Residue substitutions in a minibinder against a SiaC family protein

The target was a SiaC family regulatory phosphoprotein domain-containing protein from Persicobacteraceae.

Target sequence: MNDFYLKATAKTPEVRFESESGNFLFEGRSILENSVDFYKPLNEWLDSFLEVPTPKIHMDVKFEYFNTSSSKCLVEILRKLEKAHMSGKTKVHVDWYYEEEDEDMLDSGEDFRQIVNFPVQLCMMDDNY

Starting binder sequence: MKLLKVVEDDGARMELFTDENGELKIRLTYEGKSFIYKAKLDDKGEPYGIDAYPVNEENPDEYLNDYILMLLLKLKLMRKIKKKEREERKKQ

Structure prediction before any mutation:
């Protein structure tokens, strides 16, 4: 099956979910008032991918900012990954990135880490990186 | 019922109130859906470790996604309340 790719805009993140590697990326800003339509094609792609997933899924979450509508969509995505992980079909690992002074992004990552049943690692970004 | 505090952010609304029995409760509303949580109090009478009883339940998967979202919003809004109270004390 094909990879899922969306280029970033001012209000939507770059999305890259690679079907052969199981490497997934969110990067940028997710601030649409209603994110459901934006994330719907990704959820459909993900439903198909998770029928026969890669042995491992590694997701990098590099949001600069995301709003409440996007949080709703992210919960849906992460719960799909959790179901696949718990069923034994795949092993999910998430790296959640935050900038050193961004307490809100760090707190969000800690909240998600406590809620999901797969590993989430909190990764501080280096300004020189 | 007595409303004690309201915090809003990005379409989410949190209301801290005492119900008819004098028990401390939180109502969290987002997109027309509401959850009511029992508030636990620490030794100083301040809320901590809030337990949730869902107000309604119909579709288990959709309900669980809503429950998780509301938990995240509750945590975020509670942090905003604590930050505002800390800043108000510093202004005195």

All structures and effects on binding were computed rather than measured, and may be mistaken.

The first variant combined D61Q, L64W and R79K in the binder's helix. D61 had formed salt bridges with target R79 and K83, and L64 had rested against target R79. The binder's own R79 had lain against target D107, pairing its charge with target D107 and D111. Together the substitutions were predicted to impair binding severely, and the starting design remained the incumbent. No reliable binding arrangement emerged. Glutamine lacks the charge of aspartate, tryptophan is much bulkier than leucine, and lysine bridges carboxylates less readily than arginine, so any of the three could have contributed.

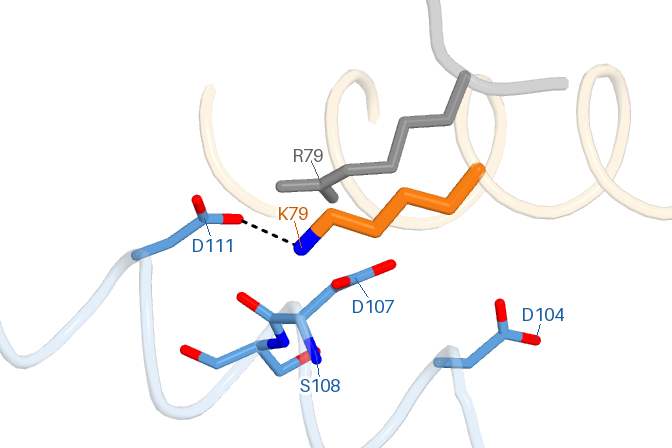
Binder R79K near target D104, D107, S108 and D111, with the old side chain in gray, the new one in orange and target residues in blue. The close-ups each come from a single predicted structure, whose polar contacts are dashed; the text counts only contacts that most of the models share.

The next variant carried D10N, L64N and L75V. From a binder loop, D10 had nestled against target T68, hydrogen bonding to both its side chain and its backbone. L64 had touched target R79, and L75, farther along the helix, had touched target D111. This combination was predicted to impair binding greatly and was dropped. The binder could not be placed with confidence. Asparagine is a weaker hydrogen bond acceptor than charged aspartate, and both leucine replacements reduced nonpolar surface, so several contacts may have weakened at once.

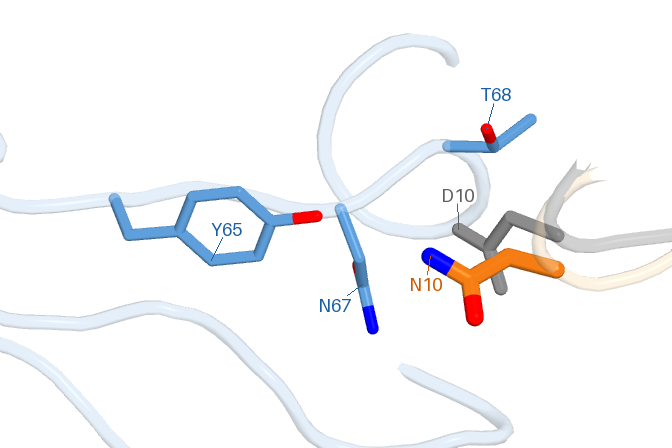
Binder D10N beside target Y65, N67 and T68.

D10Y, E31P and N65H were then tested together. Binder D10 had held target T68, while E31, also in a loop, had made a salt bridge with target K72. In the helix, N65 had touched target V75 and hydrogen bonded to target R79. The predicted effect was a large impairment of binding, so the incumbent was unchanged. The model of the complex was too uncertain to interpret. Proline cannot form a salt bridge, and the rings of tyrosine and histidine may have been unable to reproduce the hydrogen bonds of the smaller residues.

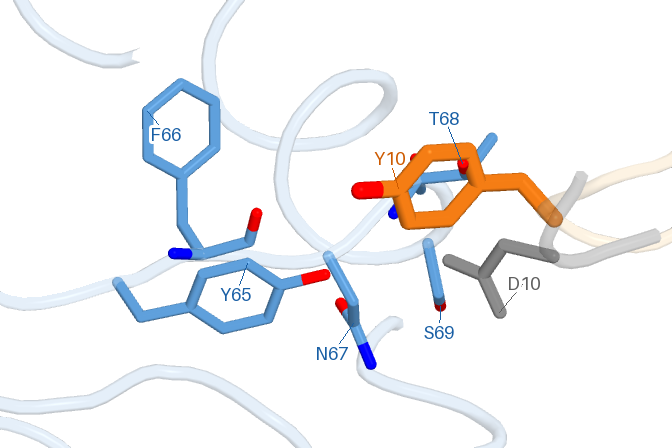
Binder D10Y, laid onto the earlier design's pose, with target Y65, F66, N67, T68 and S69.

Another variant paired G49S with L64I. Binder G49 lay in a loop with no persistent target contact, whereas L64 had leaned on target R79. The pair was predicted to improve binding, and the variant became the incumbent. I64 preserved the contact with target R79, and S49 remained clear of the target. Binder D61 lost its salt bridges to target R79 and K83, which suggested that they were dispensable. Isoleucine may have fitted the aliphatic part of the arginine better, or serine may have steadied the loop, but the two effects were not separated.

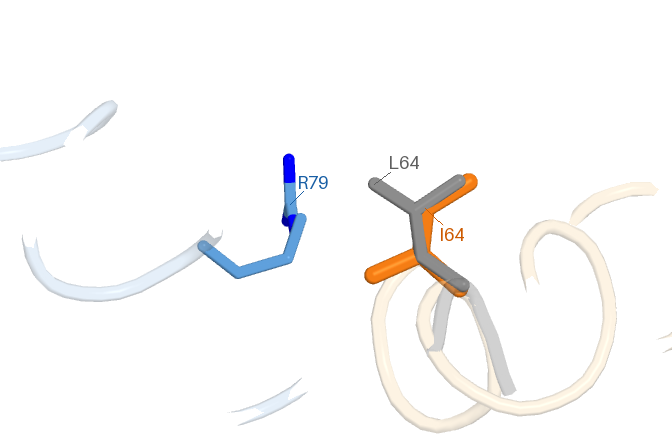
Binder L64I next to target R79.

L3I and M78L were introduced into this new incumbent. Neither binder L3, in the first strand, nor M78, in the helix, had made lasting contact with the target. Binding was predicted to improve, and both substitutions were carried forward. The new side chains also stayed off the interface, so the contacts did not explain the gain. An adjustment of the binder's internal packing was one possibility.

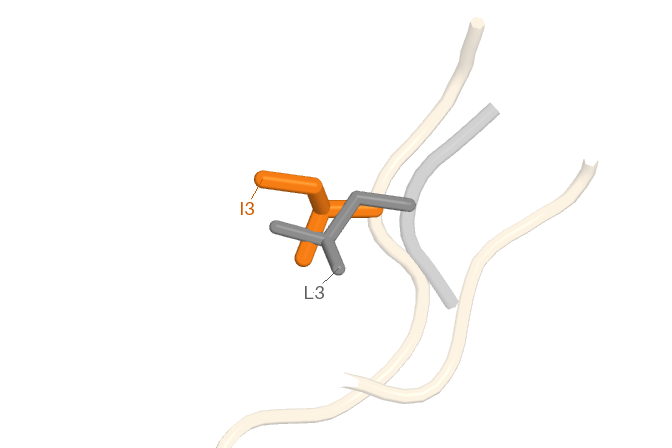
Binder L3I, with no target residue close enough to be drawn.

The following variant contained D9E and L72K. Binder D9, in the first strand, had only grazed target T68, while L72 had sat against target D111, F112 and I115. These substitutions were predicted to impair binding sharply and were discarded. No dependable model of the complex resulted. L72K was the likelier cause, because pressing a charged group against phenylalanine and isoleucine costs it favorable contact with water, although D9E could not be excluded.

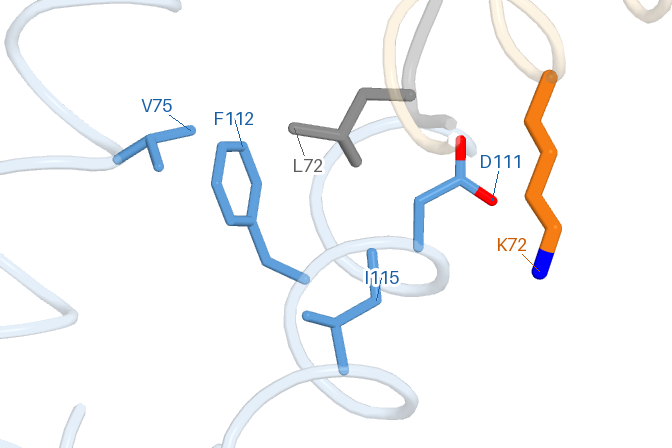
Binder L72K, laid onto the earlier design's pose, among target V75, D111, F112 and I115.

D10F and R79L came next. Binder D10 had supplied hydrogen bonds to target T68, and binder R79 had supplied salt bridges to target D107 and D111. The variant was predicted to impair binding markedly, leaving the incumbent in place. Its position on the target was uncertain. Neither new side chain can form hydrogen bonds or salt bridges, so the binder had probably lost polar anchors in both its loop and its helix.

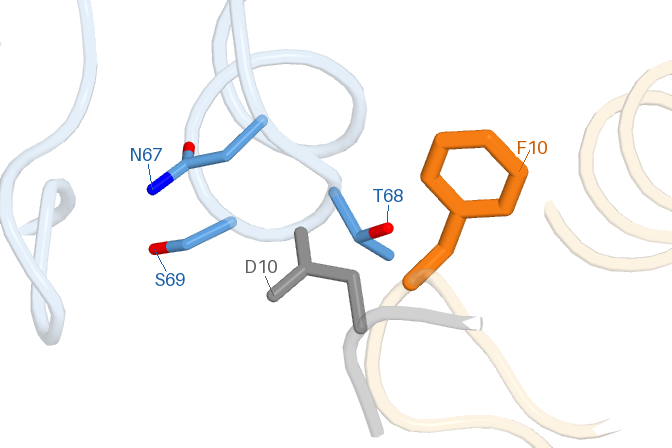
Binder D10F, laid onto the earlier design's pose, near target N67, T68 and S69.

A further variant combined D42N, in a binder strand, with Y53V, in a loop. Neither original residue had consistently touched the target. The pair was predicted to leave binding essentially unchanged and was not adopted. N42 and V53 likewise made no stable target contacts, which probably explained why the loss of a charge and an aromatic ring was tolerated.

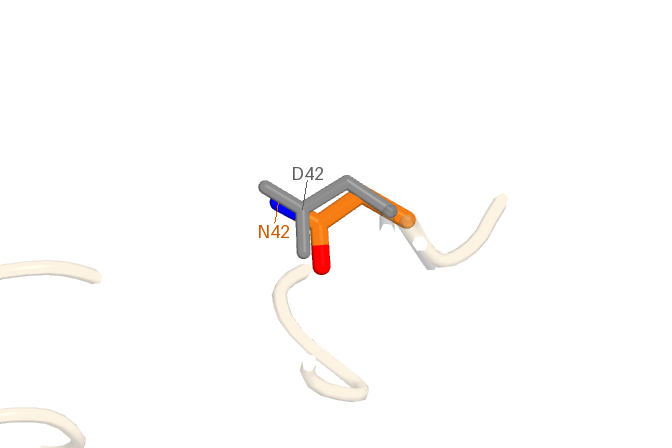
Binder D42N, with no target residue near enough to be shown.

T29S, E31D and K84Q were examined as a group. Binder E31 had paired with target K72, while T29, in a strand, and K84, in the helix, had no regular partner on the target. Predicted binding stayed about the same, and the incumbent was retained. D31 kept the salt bridge, and the other two positions remained out of contact. The long, flexible target lysine could apparently reach a carboxylate on either length of side chain.

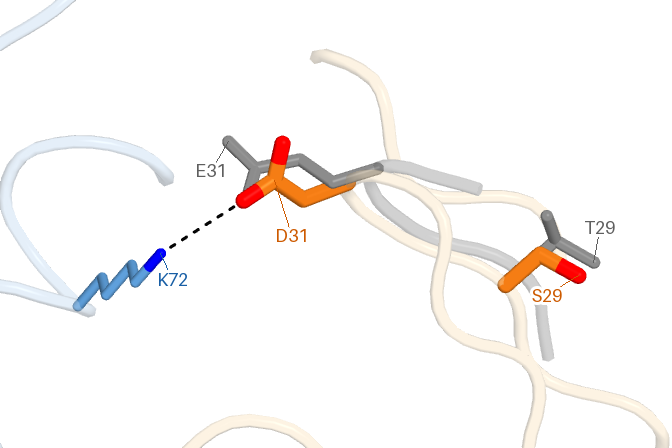
Binder E31D and T29S, shown with target K72.

The next substitutions were Y30R and R79K. Binder Y30, in a strand, had lain against target T68, and binder R79 had engaged target D107 and D111. A severe impairment of binding was predicted, and the variant was set aside. It gave no trustworthy binding geometry. Arginine may have been a poor replacement for the aromatic surface beside target T68. R79K had now appeared in two strongly disfavored variants, hinting that positive charge alone was insufficient there, but it had been accompanied by other substitutions both times.

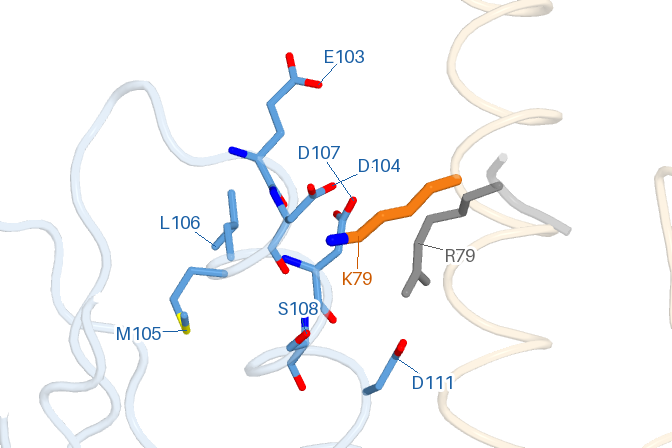
Binder R79K, laid onto the earlier design's pose, near target residues including D104, D107, S108 and D111.

L69Q and L71T altered two leucines of the binder's helix. L69 had covered target S71 and K72, and L71 had rested on target I115. The variant was predicted to impair binding and did not replace the incumbent. Q69 kept the old contacts and added hydrogen bonds to target S71 and the backbone of target T68, while T71 scarcely reached target I115. The shorter threonine may have given up useful packing, and the glutamine's new hydrogen bonds may only have replaced those it would have made with water.

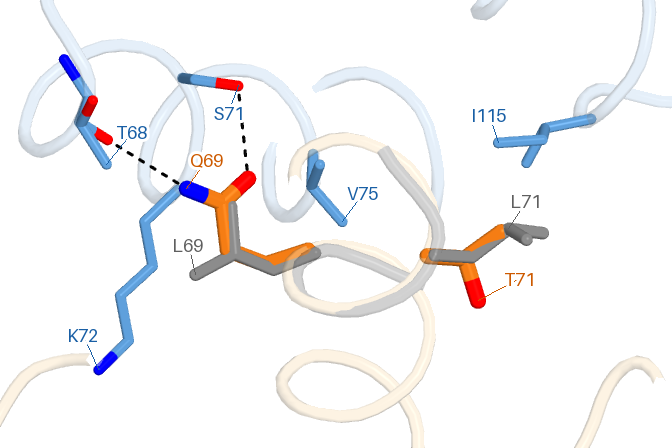
Binder L69Q and L71T with target T68, S71, K72, V75 and I115.

I64K was then combined with L69Y. Binder I64 had lain along target R79, and L69 had contacted target S71 and K72. Here the prediction was for impaired binding, and neither substitution was kept. K64 made no lasting target contact, and Y69 touched target K72 but no longer S71. The lysine may have been repelled by the target arginine, while the flat tyrosine ring may have fitted less closely than leucine.

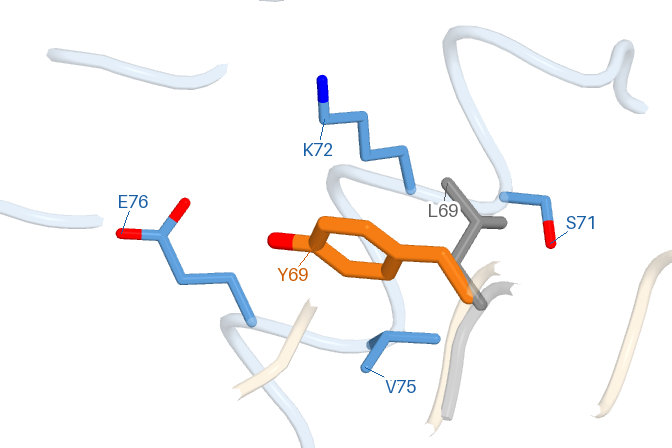
Binder L69Y beside target S71, K72, V75 and E76.

Another variant joined E31D to L72E. Binder E31 had formed the salt bridge with target K72, and binder L72 had packed against target D111, F112 and I115. Binding was predicted to be greatly impaired, so the incumbent stood. D31 again preserved its salt bridge. E72 touched the same residues as the leucine, but brought a negative charge close to target D111. Elsewhere, binder N65 lost its contact with target V75 and its hydrogen bond to target R79, and binder I68 also lost touch with that arginine. Because E31D had been tolerated earlier, L72E was the probable cause, through charge repulsion and the placement of a carboxylate on a hydrophobic patch.

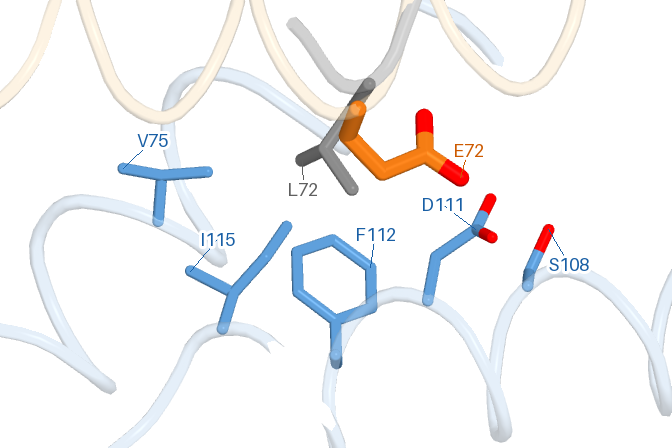
Binder L72E among target V75, S108, D111, F112 and I115.

E31P and N65H were next tried with D10 intact. In the incumbent, binder E31 had paired with target K72, and N65 had touched target V75 and R79, hydrogen bonding to the latter. The two substitutions were predicted to impair binding heavily and were rejected. The complex could not be modelled convincingly, so the pair appeared disruptive even without D10Y. The missing carboxylate, a loop constrained by proline or a poorly fitting histidine could each have been responsible.

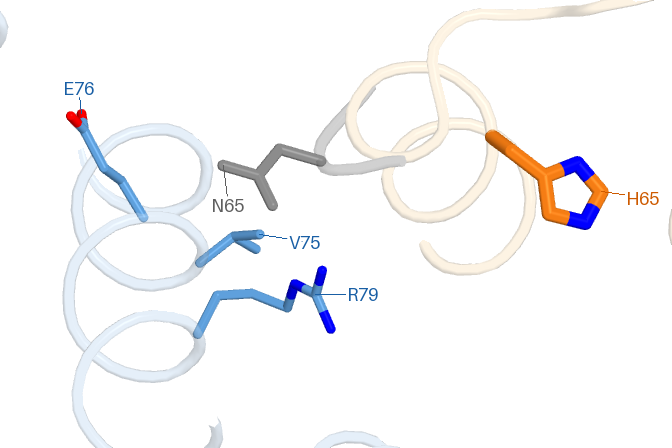
Binder N65H, laid onto the earlier design's pose, with target V75, E76 and R79.

L72F and R79E both fell in the binder's helix. L72 had occupied the patch formed by target D111, F112 and I115, and binder R79 had bridged target D107 and D111. This variant was predicted to impair binding drastically, and the incumbent was kept. No well-defined binding mode was found. The charge reversal probably turned attraction to the target aspartates into repulsion. Phenylalanine might also have been too bulky, but its own effect could not be judged.

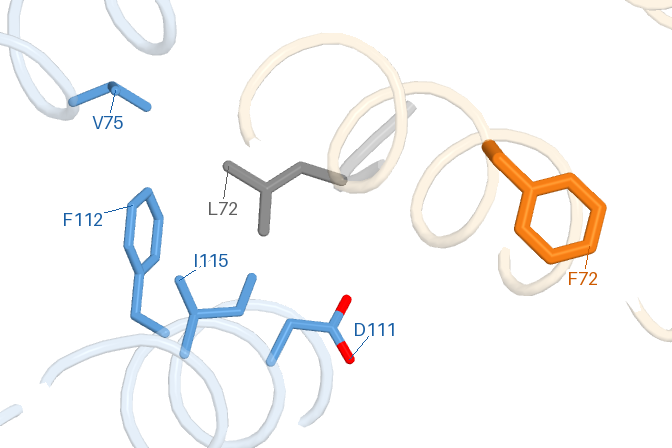
Binder L72F, laid onto the earlier design's pose, near target V75, D111, F112 and I115.

T29S, V55I and L71H made up the next variant. Binder T29 and the loop residue V55 had no sustained target contacts, whereas L71 had touched target I115. The combination was predicted to improve binding and became the incumbent. H71 maintained the contact with target I115, while S29 and I55 stayed off the interface. Histidine, although polar, may have offered the reach and packing surface that threonine lacked. T29S had earlier been part of a neutral variant, making V55I or L71H the likelier source of the gain, but neither was tested alone.

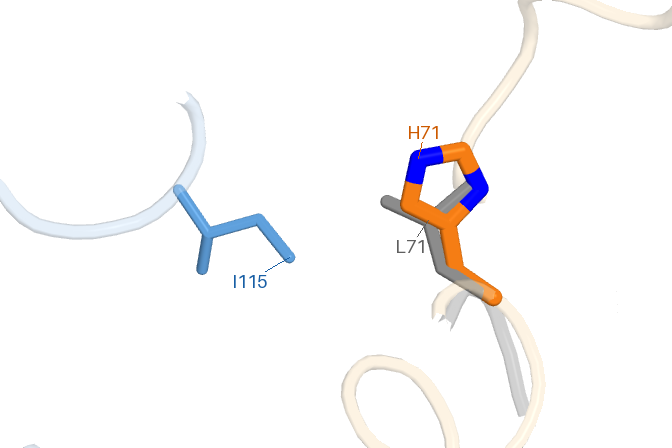
Binder L71H against target I115.

This incumbent was the best design overall. It carried L3I, T29S, G49S, V55I, L64I, L71H and M78L, was confidently positioned on the target, and was predicted to bind far better than the starting design.

Final binder sequence: MKILKVVEDDGARMELFTDENGELKIRLSYEGKSFIYKAKLDDKGEPYSIDAYPINEENPDEYINDYILMHLLKLKLLRKIKKKEREERKKQ

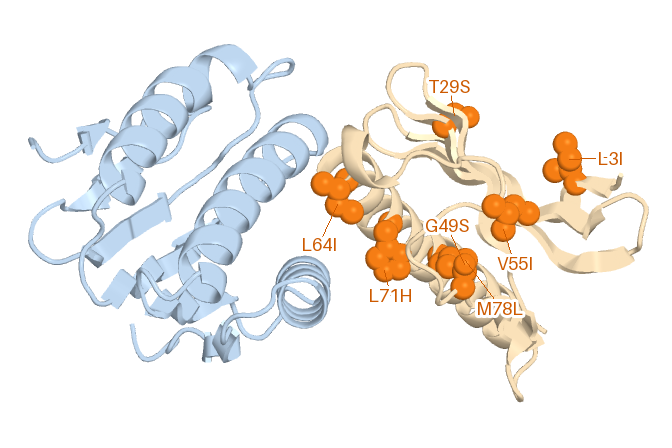
The whole final complex, with the target in pale blue, the binder in pale orange and the side chains that differ from the start as orange spheres.

For this target, the predictions favored a largely hydrophobic binder helix flanked by polar anchors. Binder L72 covered target F112 and I115 beside D111, and I68 spanned target V75, R79 and I115. Binder L69 lay on target S71 and K72, L73 on target T68, and L75 on target D111. Binder position 64 suited a medium-sized aliphatic side chain against target R79, and position 71 suited one able to reach target I115, such as leucine or histidine. The favored anchors were binder D10, supported by Y30, at target T68; either acidic residue at position 31 for target K72; N65 for target R79; and binder R79 for target D107 and D111.

The predictions disfavored variants that put a charge at binder position 72, removed the polar anchors, or placed glutamine or tyrosine at 69 or tryptophan, asparagine or lysine at 64. Since substitutions were always made in groups, these preferences remained inferences. The predicted gains came from preserving the central contacts while making modest changes around them and away from the interface.